Q: How does a small protein hold on to a surface where exposed hydrocarbon lies among charged side chains?

A: It has to cover the greasy parts while leaving nearby polar groups with partners or water. Here that surface belongs to a response regulator from Planctomycetota, possibly a single domain of it, and the binder is a 94-residue helical miniprotein. All the structures and outcomes are computed, with no measured affinities behind them.

Q: These are the starting sequences.

Target: MLAKQAAMSRRGTVLLVDDNELFRESLADLLALEGAEICEAANGREALEKAKSRALDLAVLDLNLPDTTGVKVYSEIVRVQPTPCIFMTAEAEAALVDEAFELHPLELLRKPFEIGVFRDLVRRVLFGK

Binder: MKKKKKKKLKKKIEKILEKLAEKSEKFSKKHGIPRTKDDALNLLQYLEFNDLFDDPEVIKLLEEAKELSKEYEPDDKEMQIILKFLVKAAEAAQ

Here is the predicted structure of the unmutated complex.
Amino acid sequence: MLAKQAAMSRRGTVLLVDDNELFRESLADLLALEGAEICEAANGREALEKAKSRALDLAVLDLNLPDTTGVKVYSEIVRVQPTPCIFMTAEAEAALVDEAFELHPLELLRKPFEIGVFRDLVRRVLFGK
Amino acid sequence: MKKKKKKKLKKKIEKILEKLAEKSEKFSKKHGIPRTKDDALNLLQYLEFNDLFDDPEVIKLLEEAKELSKEYEPDDKEMQIILKFLVKAAEAAQ
């Protein structure tokens, strides 16, 4: 069985979690142009359902979700599969930001963030440039 | 004939972006005239964070973009994505 090889060939799957539909869908469209496959979720529950059903190459998570925090979601995701993450936040308490950094994300981005910088980071993670 | 109409559509979308950017001095100073899909999404972030989706002129410009989307798709993939962002913003502003 080539499970290890099949997992490597699935490069480019991103779980994108944000309750802001306009921003999430726009960002998903942007990343799809880079060749990424996007799994969208509007809340933590949806995010975990998709992490359990798909192999992921990157998680991009808002820290503030309607039902939970991005920190809690990411903690559960890594129990299912090892996945690097990028956190996003508009406004979050310092304690939540500190908790997020303890999970060693690739980056924590404060909205509004530079879309080109984000796109280049994702491209680097998924495709090595 | 069809190419001429799509070139005119591109210019209309570009003009809508410019006018939207003028509503945010902070965006305009940092990014200048928006021309790319990255610029457009940056702009939408600034419009949202400054509560400009309630501004009547912003609503009018977004509605113009929505009407343009009913005619033809732009030739340019960049403009196709930009128009899609603007139409989604128009729907969100309602």
């Amino acid at each position: 069985m080539l499970a290890k090889q099949a997992a490597m060939s699935r490069r480019g799957t991103v779980l994108l979690v944000d309750d802001n539909e306009l921003f999430r869908e726009s960002l998903a469209d942007l990343l799809a142009l880079e060749g990424a496959e996007i799994c969208e979720a509007a809340n933590g529950r949806e995010a975990l359902e998709k992490a359990k059903s798909r192999a992921l190459d990157l998680a991009v998570l808002d820290l503030n979700l309607p039902d939970t925090t991005g920190v809690k979601v990411y903690s559960e995701i890594v129990r299912v599969q090892p996945t690097p993450c990028i956190f996003m936040t508009a406004e979050a308490e310092a304690a939540l930001v500190d908790e997020a950094f303890e999970l060693h994300p690739l980056e924590l981005l404060r909205k509004p963030f530079e879309i080109g910088v984000f796109r280049d980071l994702v491209r680097r993670v998924l495709f090595g440039k | 004939m069809k190419k001429k109409k799509k070139k005119k559509l591109k210019k209309k979308i570009e003009k809508i972006l410019e006018k939207l950017a003028e509503k945010s001095e902070k965006f305009s100073k940092k990014h200048g005239i928006p021309r790319t899909k990255d610029d457009a999404l940056n702009l939408l972030q600034y419009l949202e964070f400054n509560d400009l989706f309630d501004d009547p002129e912003v609503i009018k410009l977004l509605e113009e973009a929505k009407e343009l989307s009913k005619e033809y798709e732009p030739d340019d993939k960049e403009m196709q994505i930009i128009l899609k962002f603007l139409v989604k913003a128009a729907e969100a502003a309602q």

How do they meet?

A: The target offers a helix bearing Leu22, Phe23, Ser26, Leu27, Leu30 and Leu33, beside Pro112 in a loop and Ile115 in another helix. Its Glu25, Asp29, Glu114 and Arg119 supply charges. The binder lays helices 3 and 5 across this patch, while helix 2 reaches Glu114. Each variant changes the incumbent, the best design so far, and is compared with it.

Q: What does Asp38→Val + Lys77→Gly do to the binder?

A: It is predicted to be neutral, so the starting design stays. On helix 3, valine keeps the contact with target Ile115 but gives up aspartate's salt bridge to Arg119. On helix 5, glycine loses only a glancing touch on target Leu33. Neither lost interaction appears essential.

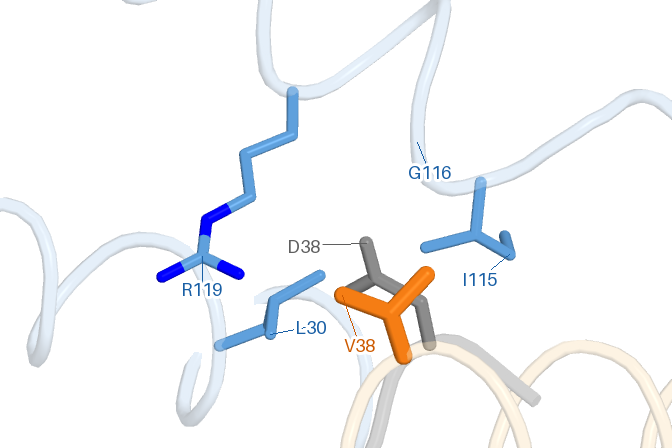
Asp38→Val near target Ile115 and Arg119, with the old side chain gray, the new one orange and target residues blue. Here and below, any dashes link polar atoms that lie close in one sampled model; the text goes by what most predictions agree on, which may be fewer bonds.

Q: And Asn42→Trp + Gln45→Ile, both on helix 3?

A: This scores far below the incumbent, and no reliable bound arrangement emerges. Binder Asn42 and Gln45 ordinarily hydrogen-bond to the target backbone at Ile115 and Phe113, respectively. A bulky indole and a branched hydrocarbon are unlikely to reproduce those bonds, though their separate effects are unknown.

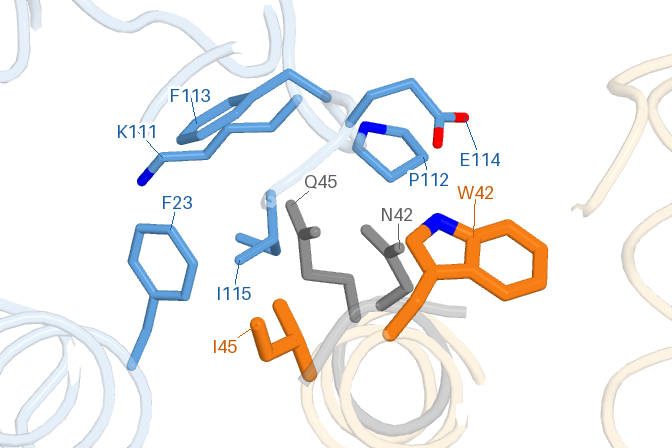
Asn42→Trp + Gln45→Ile laid onto the earlier design's pose, near target Pro112, Phe113 and Ile115.

Q: What about Lys37→Ala + Ile81→Thr?

A: Predicted binding is stronger, and both changes enter the incumbent. Lys37 on helix 3 lies against target Leu30 and Leu33, whereas alanine just grazes Leu30. Thr81 on helix 5 keeps isoleucine's contact with Leu33, and binder Phe85 now reaches Leu30. Removing a charge from beside the leucines may help, but neither change can be credited alone.

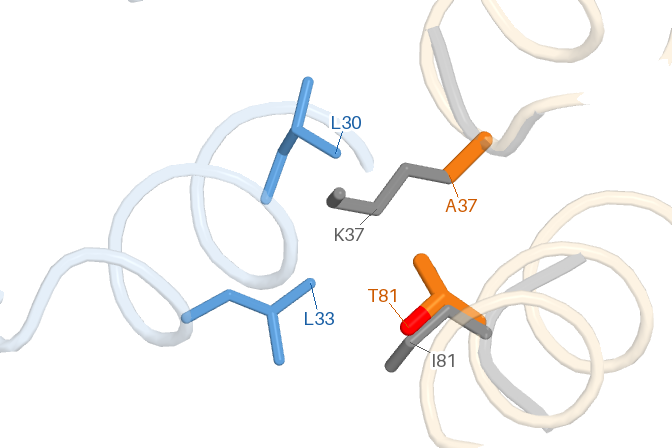
Lys37→Ala + Ile81→Thr beside target Leu30 and Leu33.

Q: How does Leu41→Lys + Phe85→Tyr fare?

A: It is predicted to be strongly deleterious. Leu41 on helix 3 nestles against target Ser26, Leu27 and Ile115, but lysine only skims Leu30 and Ile115. Tyr85 on helix 5 trades contact with Leu30 for a hydrogen bond to Asp29. Both changes weaken hydrophobic cover, and a charge in this greasy center is probably costly.

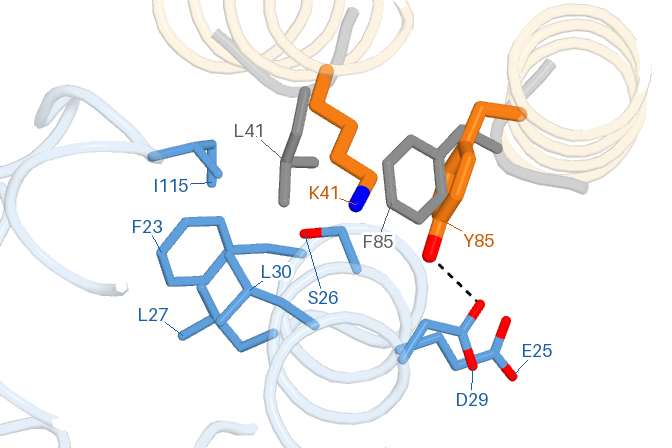
Leu41→Lys + Phe85→Tyr among target Ser26, Leu27, Asp29, Leu30 and Ile115.

Q: Suppose the changes are Asn42→Glu + Phe85→His.

A: Predicted binding is much weaker. Glu42 still bonds to the backbone of target Ile115 but no longer nestles against that residue, and it brings negative charge near Glu114. His85 hydrogen-bonds to target Ser26 and lets go of Leu30. The new polar bond seems poor compensation for the lost nonpolar contact.

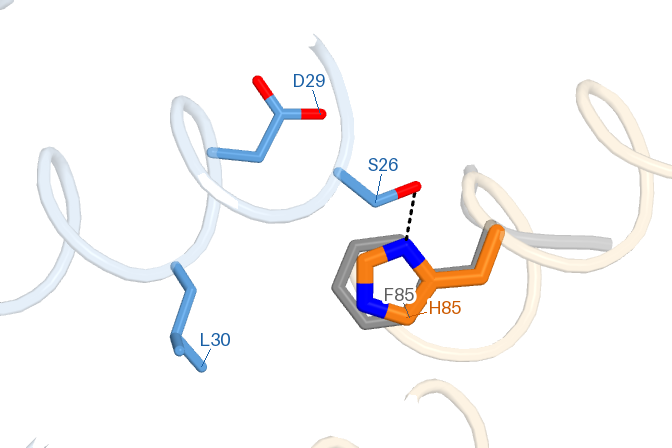
Phe85→His near target Ser26, Asp29 and Leu30.

Q: What of Phe85→Tyr + Lys88→Phe on helix 5?

A: The pair is expected to hurt. Tyr85 again bonds to target Asp29 and leaves Leu30. Phe88 rests against Glu25 and Ser26 but cannot form the salt bridge that lysine makes with Asp29 in the incumbent. An uncharged ring plausibly suits this acidic edge less well.

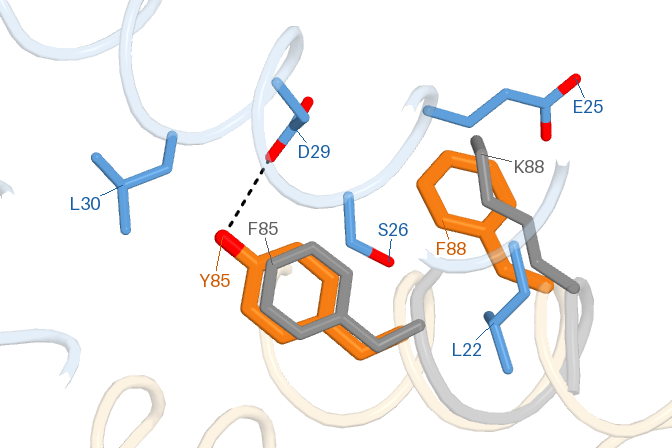
Phe85→Tyr + Lys88→Phe beside target Glu25, Ser26, Asp29 and Leu30.

Q: Where does Asp38→Tyr + Leu41→Glu land?

A: Far below the incumbent, despite new hydrogen bonds. Tyr38 exchanges the salt bridge with target Arg119 for bonds to Glu34 and the Leu30 backbone. Glu41 bonds to Ser26 but loses Leu27, placing a carboxylate between Leu30 and Ile115. Stripping water from that charge is a likely penalty.

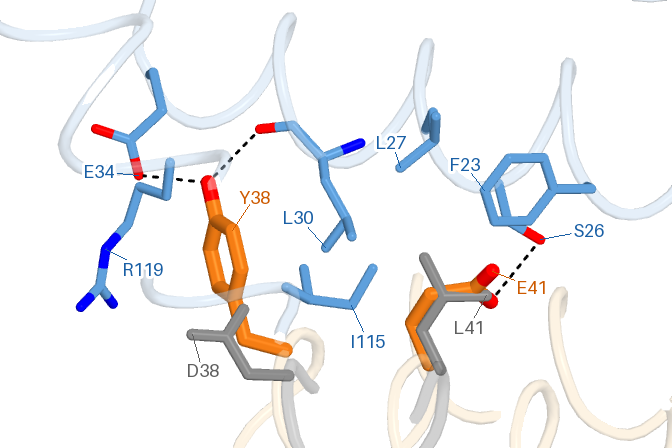
Asp38→Tyr + Leu41→Glu among target Ser26, Leu30, Glu34, Ile115 and Arg119.

Q: How about Asp38→Phe + Gln45→Glu?

A: This is expected to hurt badly. Phe38 lies against target Leu30, Ile115 and Arg119, without the salt bridge. Glu45 retains glutamine's contacts with Phe23, Pro112 and the Phe113 backbone, so contacts alone explain little. A partly buried charge at 45 could be responsible, as could the ring at 38.

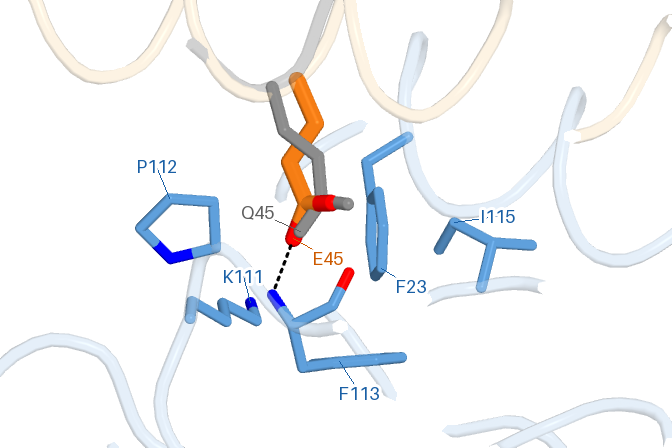
Gln45→Glu near target Phe23, Pro112 and Phe113.

Q: What happens with Asn42→Phe + Phe85→Asn?

A: Predicted binding weakens. Phe42 settles against target Pro112, Phe113 and Glu114, giving up the backbone bond to Ile115, while binder Lys30 and His31 lose their links to Glu114. Asn85 bonds to target Ser26 but misses Leu30. Each position seems to have lost the chemistry its surroundings prefer.

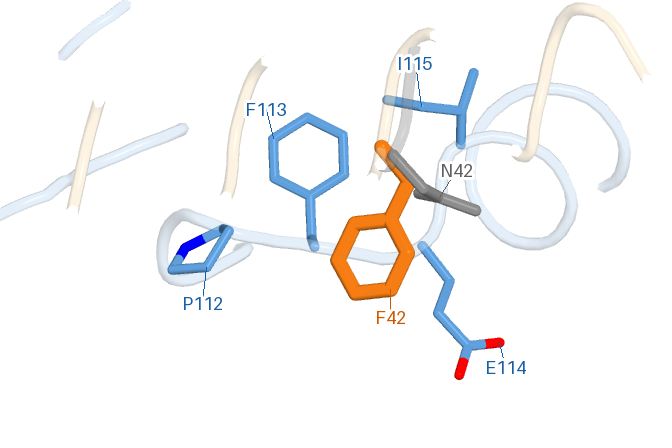
Asn42→Phe beside target Pro112, Phe113, Glu114 and Ile115.

Q: And Asp38→Leu + Glu48→Tyr?

A: The variant scores about level with the incumbent, which stays. Leu38 replaces the salt bridge with nonpolar contact along target Ile115, Gly116 and Arg119. Farther along helix 3, Tyr48 preserves glutamate's hydrogen bond to target Asn20. Neither position appears to require an acid.

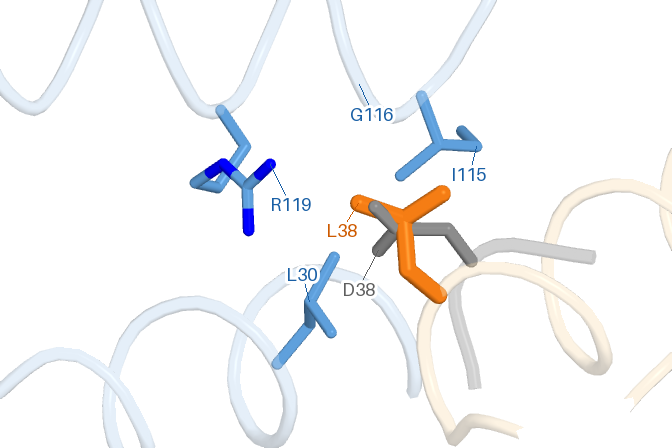
Asp38→Leu near target Ile115, Gly116 and Arg119.

Q: What does Asp38→Lys + Leu41→Tyr bring?

A: It scores below the incumbent. Lys38 puts a positive charge near target Arg119, where aspartate offers attraction. Tyr41 keeps leucine's contacts and adds Phe23 and Leu30, but binder Tyr46 loses Pro112 and Glu48 loses Asn20. Repulsion or crowding might contribute.

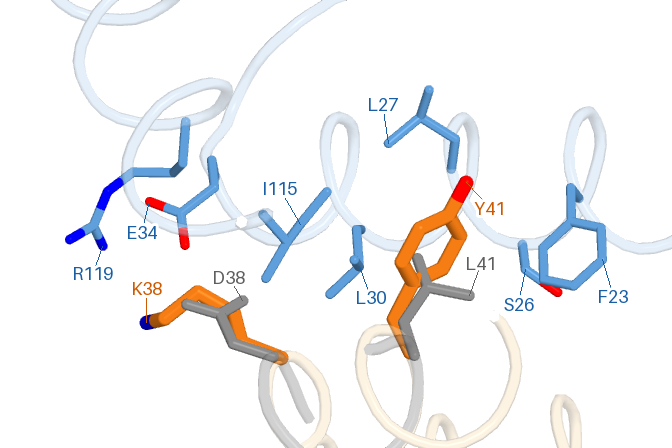
Asp38→Lys + Leu41→Tyr among target Phe23, Leu27, Leu30, Ile115 and Arg119.

Q: What if the pair is Leu41→Tyr + Thr81→Ile?

A: That is predicted to be neutral. Tyr41 again spreads over target Phe23, Ser26, Leu27, Leu30 and Ile115, and Ile81 meets Leu33 as threonine does. The same Pro112 and Asn20 contacts disappear, so their loss alone hardly explains the previous result. An uncharged ring can apparently fit at 41.

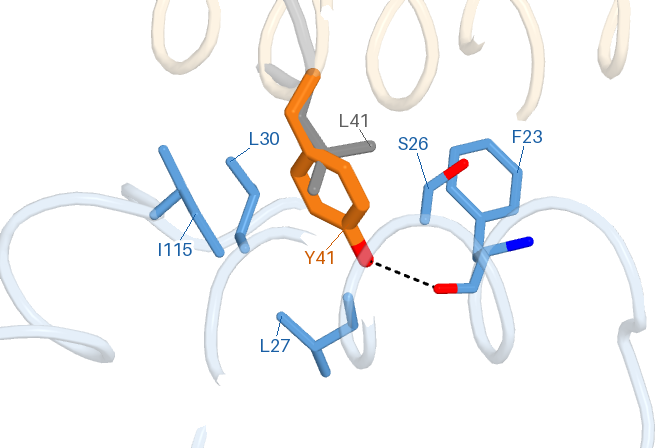
Leu41→Tyr against target Phe23, Ser26, Leu27, Leu30 and Ile115.

Q: And His31→Asn + Asp38→Lys?

A: Predicted binding is essentially unchanged. Asn31 on helix 2 drops histidine's hydrogen bond to target Glu114. Lys38 lies along Ile115, Gly116 and Arg119, this time without the close approach of like charges. Lysine is thus tolerated here, and the earlier setback may reflect its combination with Tyr41.

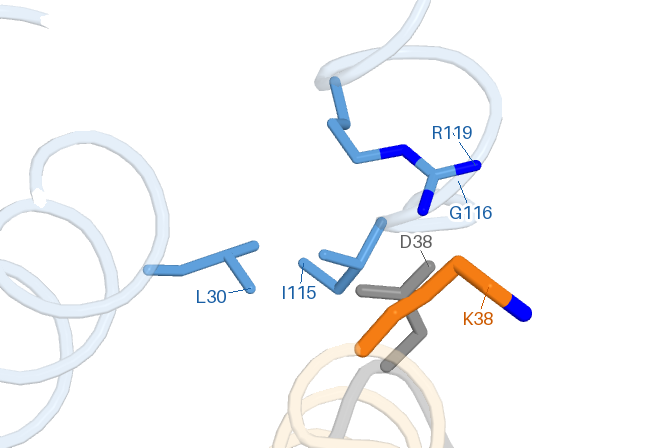
Asp38→Lys beside target Ile115, Gly116 and Arg119.

Q: How does Phe49→Tyr + Ala89→Val compare?

A: It is predicted to be deleterious. Tyr49 on helix 3 still meets target Pro112, and Val89 on helix 5 still meets Leu22. However, binder Phe53 and Ala92 lose Leu22, and Tyr46 loses Pro112. The added bulk may prop this end of the interface apart.

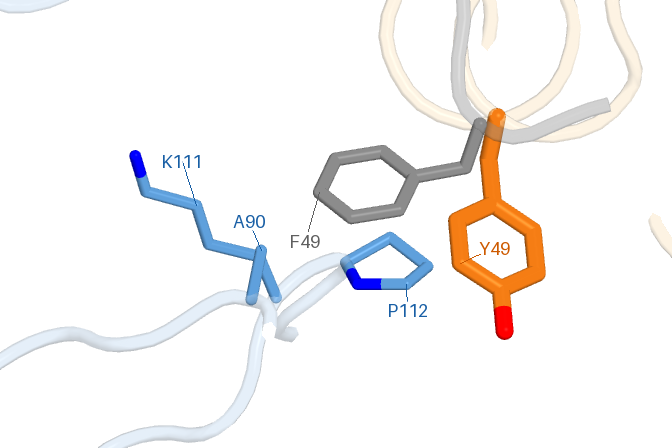
Phe49→Tyr near target Ala90, Lys111 and Pro112.

Q: What is the effect of Lys30→His + Tyr46→Met?

A: No clear difference is predicted. His30 on helix 2 abandons lysine's salt bridge to target Glu114, while Met46 on helix 3 takes over tyrosine's contact with Pro112. That salt bridge looks dispensable, perhaps because water competes well for such peripheral charges.

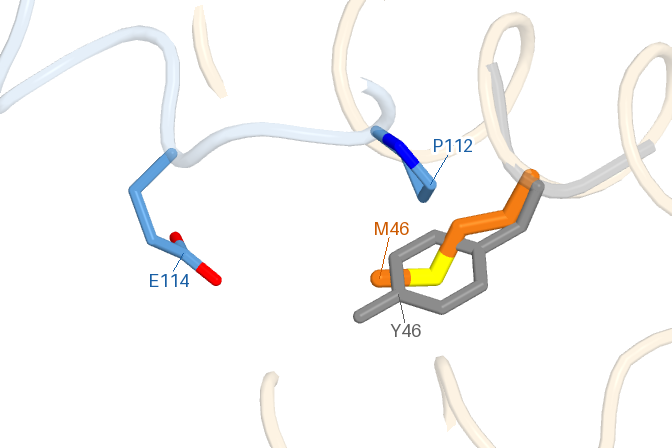
Tyr46→Met near target Pro112 and Glu114.

Q: And Lys30→Asp + Leu41→Glu?

A: Predicted binding falls sharply. Asp30 loses the bridge to target Glu114, and Glu41 again bonds to Ser26 while leaving Leu27. Binder Ala89 and Ala92 also slip off Leu22. Since the bridge seems expendable, suspicion falls mainly on the charge at 41, although Asp30 could also repel Glu114.

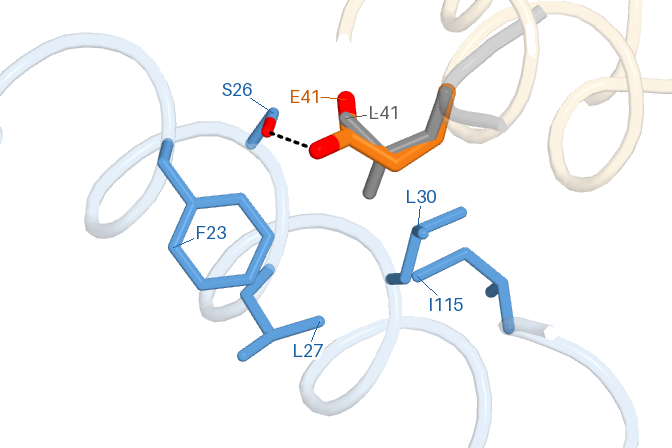
Leu41→Glu among target Ser26, Leu27, Leu30 and Ile115.

Q: What about Gln45→Phe + Ser69→Val?

A: This is expected to hurt. Phe45 keeps target Phe23 and reaches Ser26, Leu27 and Ile115, but forfeits Pro112 and the bond to the Phe113 backbone. Binder Leu41 also loses Leu27. Position 69 on helix 4 has no lasting target contact either way. Extra hydrophobic surface apparently does not replace glutamine's fit, though an indirect effect of Val69 is possible.

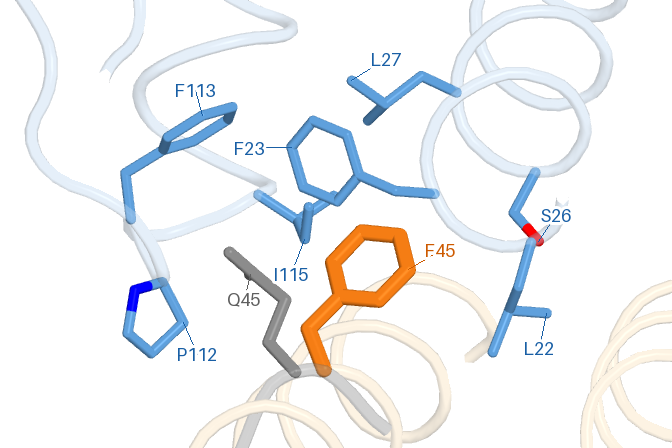
Gln45→Phe near target Phe23, Leu27, Pro112, Phe113 and Ile115.

Q: How does Lys84→Arg + Phe85→Met turn out?

A: It scores above the incumbent and takes its place, with both changes kept. Lys84 only brushes target Asp29, whereas arginine forms a salt bridge. Met85 retains Ser26 and Leu30, and binder Leu41 gains Phe23 and Leu30. A flexible nonpolar chain may let the helices settle closer while arginine secures the edge, but the contributions cannot be separated.

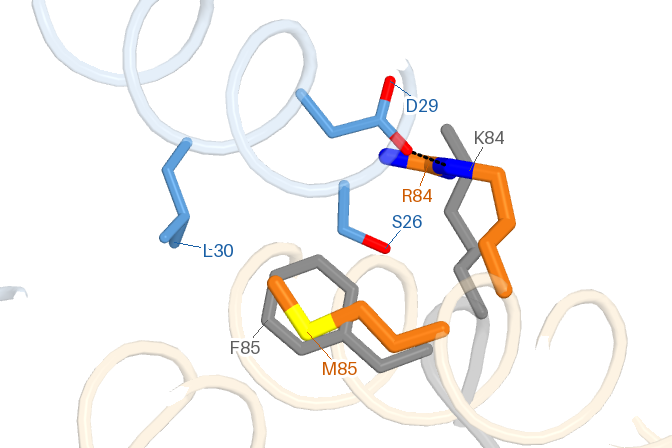
Lys84→Arg + Phe85→Met beside target Ser26, Asp29 and Leu30.

Q: And Leu52→Met + Val87→Ile?

A: These are predicted to be neutral, and neither is kept. Position 52 in a loop and position 87 on helix 5 make no lasting target contact before or after. Binder Tyr46 regains Pro112 and Lys88 loses its bridge to Asp29, with little net effect.

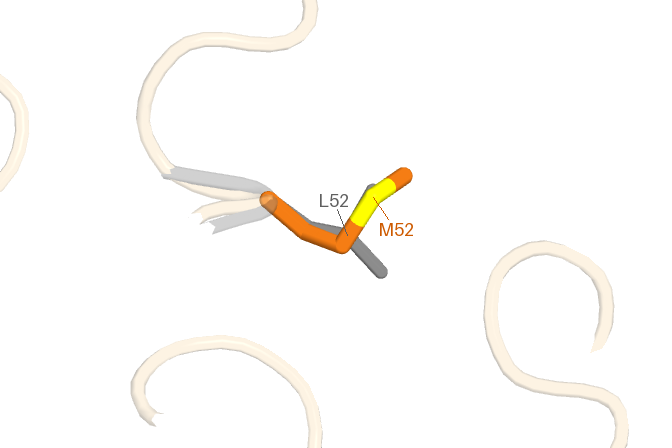
Leu52→Met, with no target residue close enough to be drawn.

Q: Which design is best overall?

A: The one carrying Lys37→Ala + Ile81→Thr + Lys84→Arg + Phe85→Met. It scores above the starting design, and its interface is predicted with confidence.

Final binder: MKKKKKKKLKKKIEKILEKLAEKSEKFSKKHGIPRTADDALNLLQYLEFNDLFDDPEVIKLLEEAKELSKEYEPDDKEMQTILRMLVKAAEAAQ

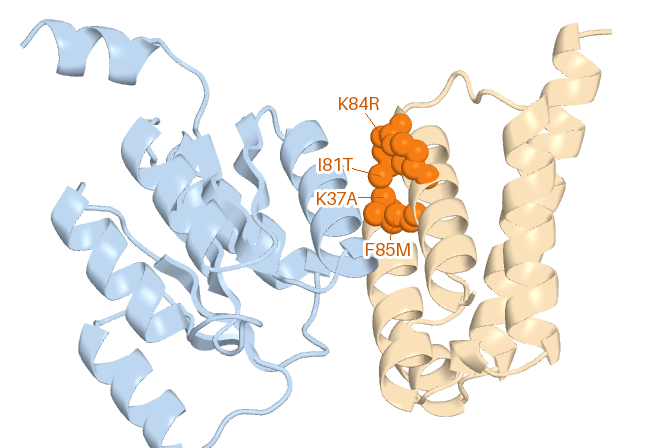
The whole final complex, with the target pale blue, the binder pale orange and side chains that differ from the start as orange spheres.

Q: What does this target want from a binder?

A: With the caveat that every variant pairs its changes, the predictions favor an uncharged, hydrophobic center. Binder Leu41 covers target Phe23, Leu27, Leu30 and Ile115, with tyrosine a tolerable alternative, and Met85 adds cover over Ser26 and Leu30. Beside them, the neutral amides Asn42 and Gln45 bond to the target backbone, and every variant replacing either scores lower.

Around that center, the predictions favor binder Phe49 against target Pro112, a small Ala89 at Leu22, and positive Arg84 and Lys88 facing Asp29 and Glu25. Ala37 and Thr81 together suit the end near Leu33. Binder positions 30, 31, 38, 46 and 48 allow some variation.

They argue against a charge at 41, acids or bulky hydrophobic groups at 42 and 45, and polar side chains at 85 that abandon target Leu30. Here, a new hydrogen bond is not predicted to make up for lost hydrophobic fit.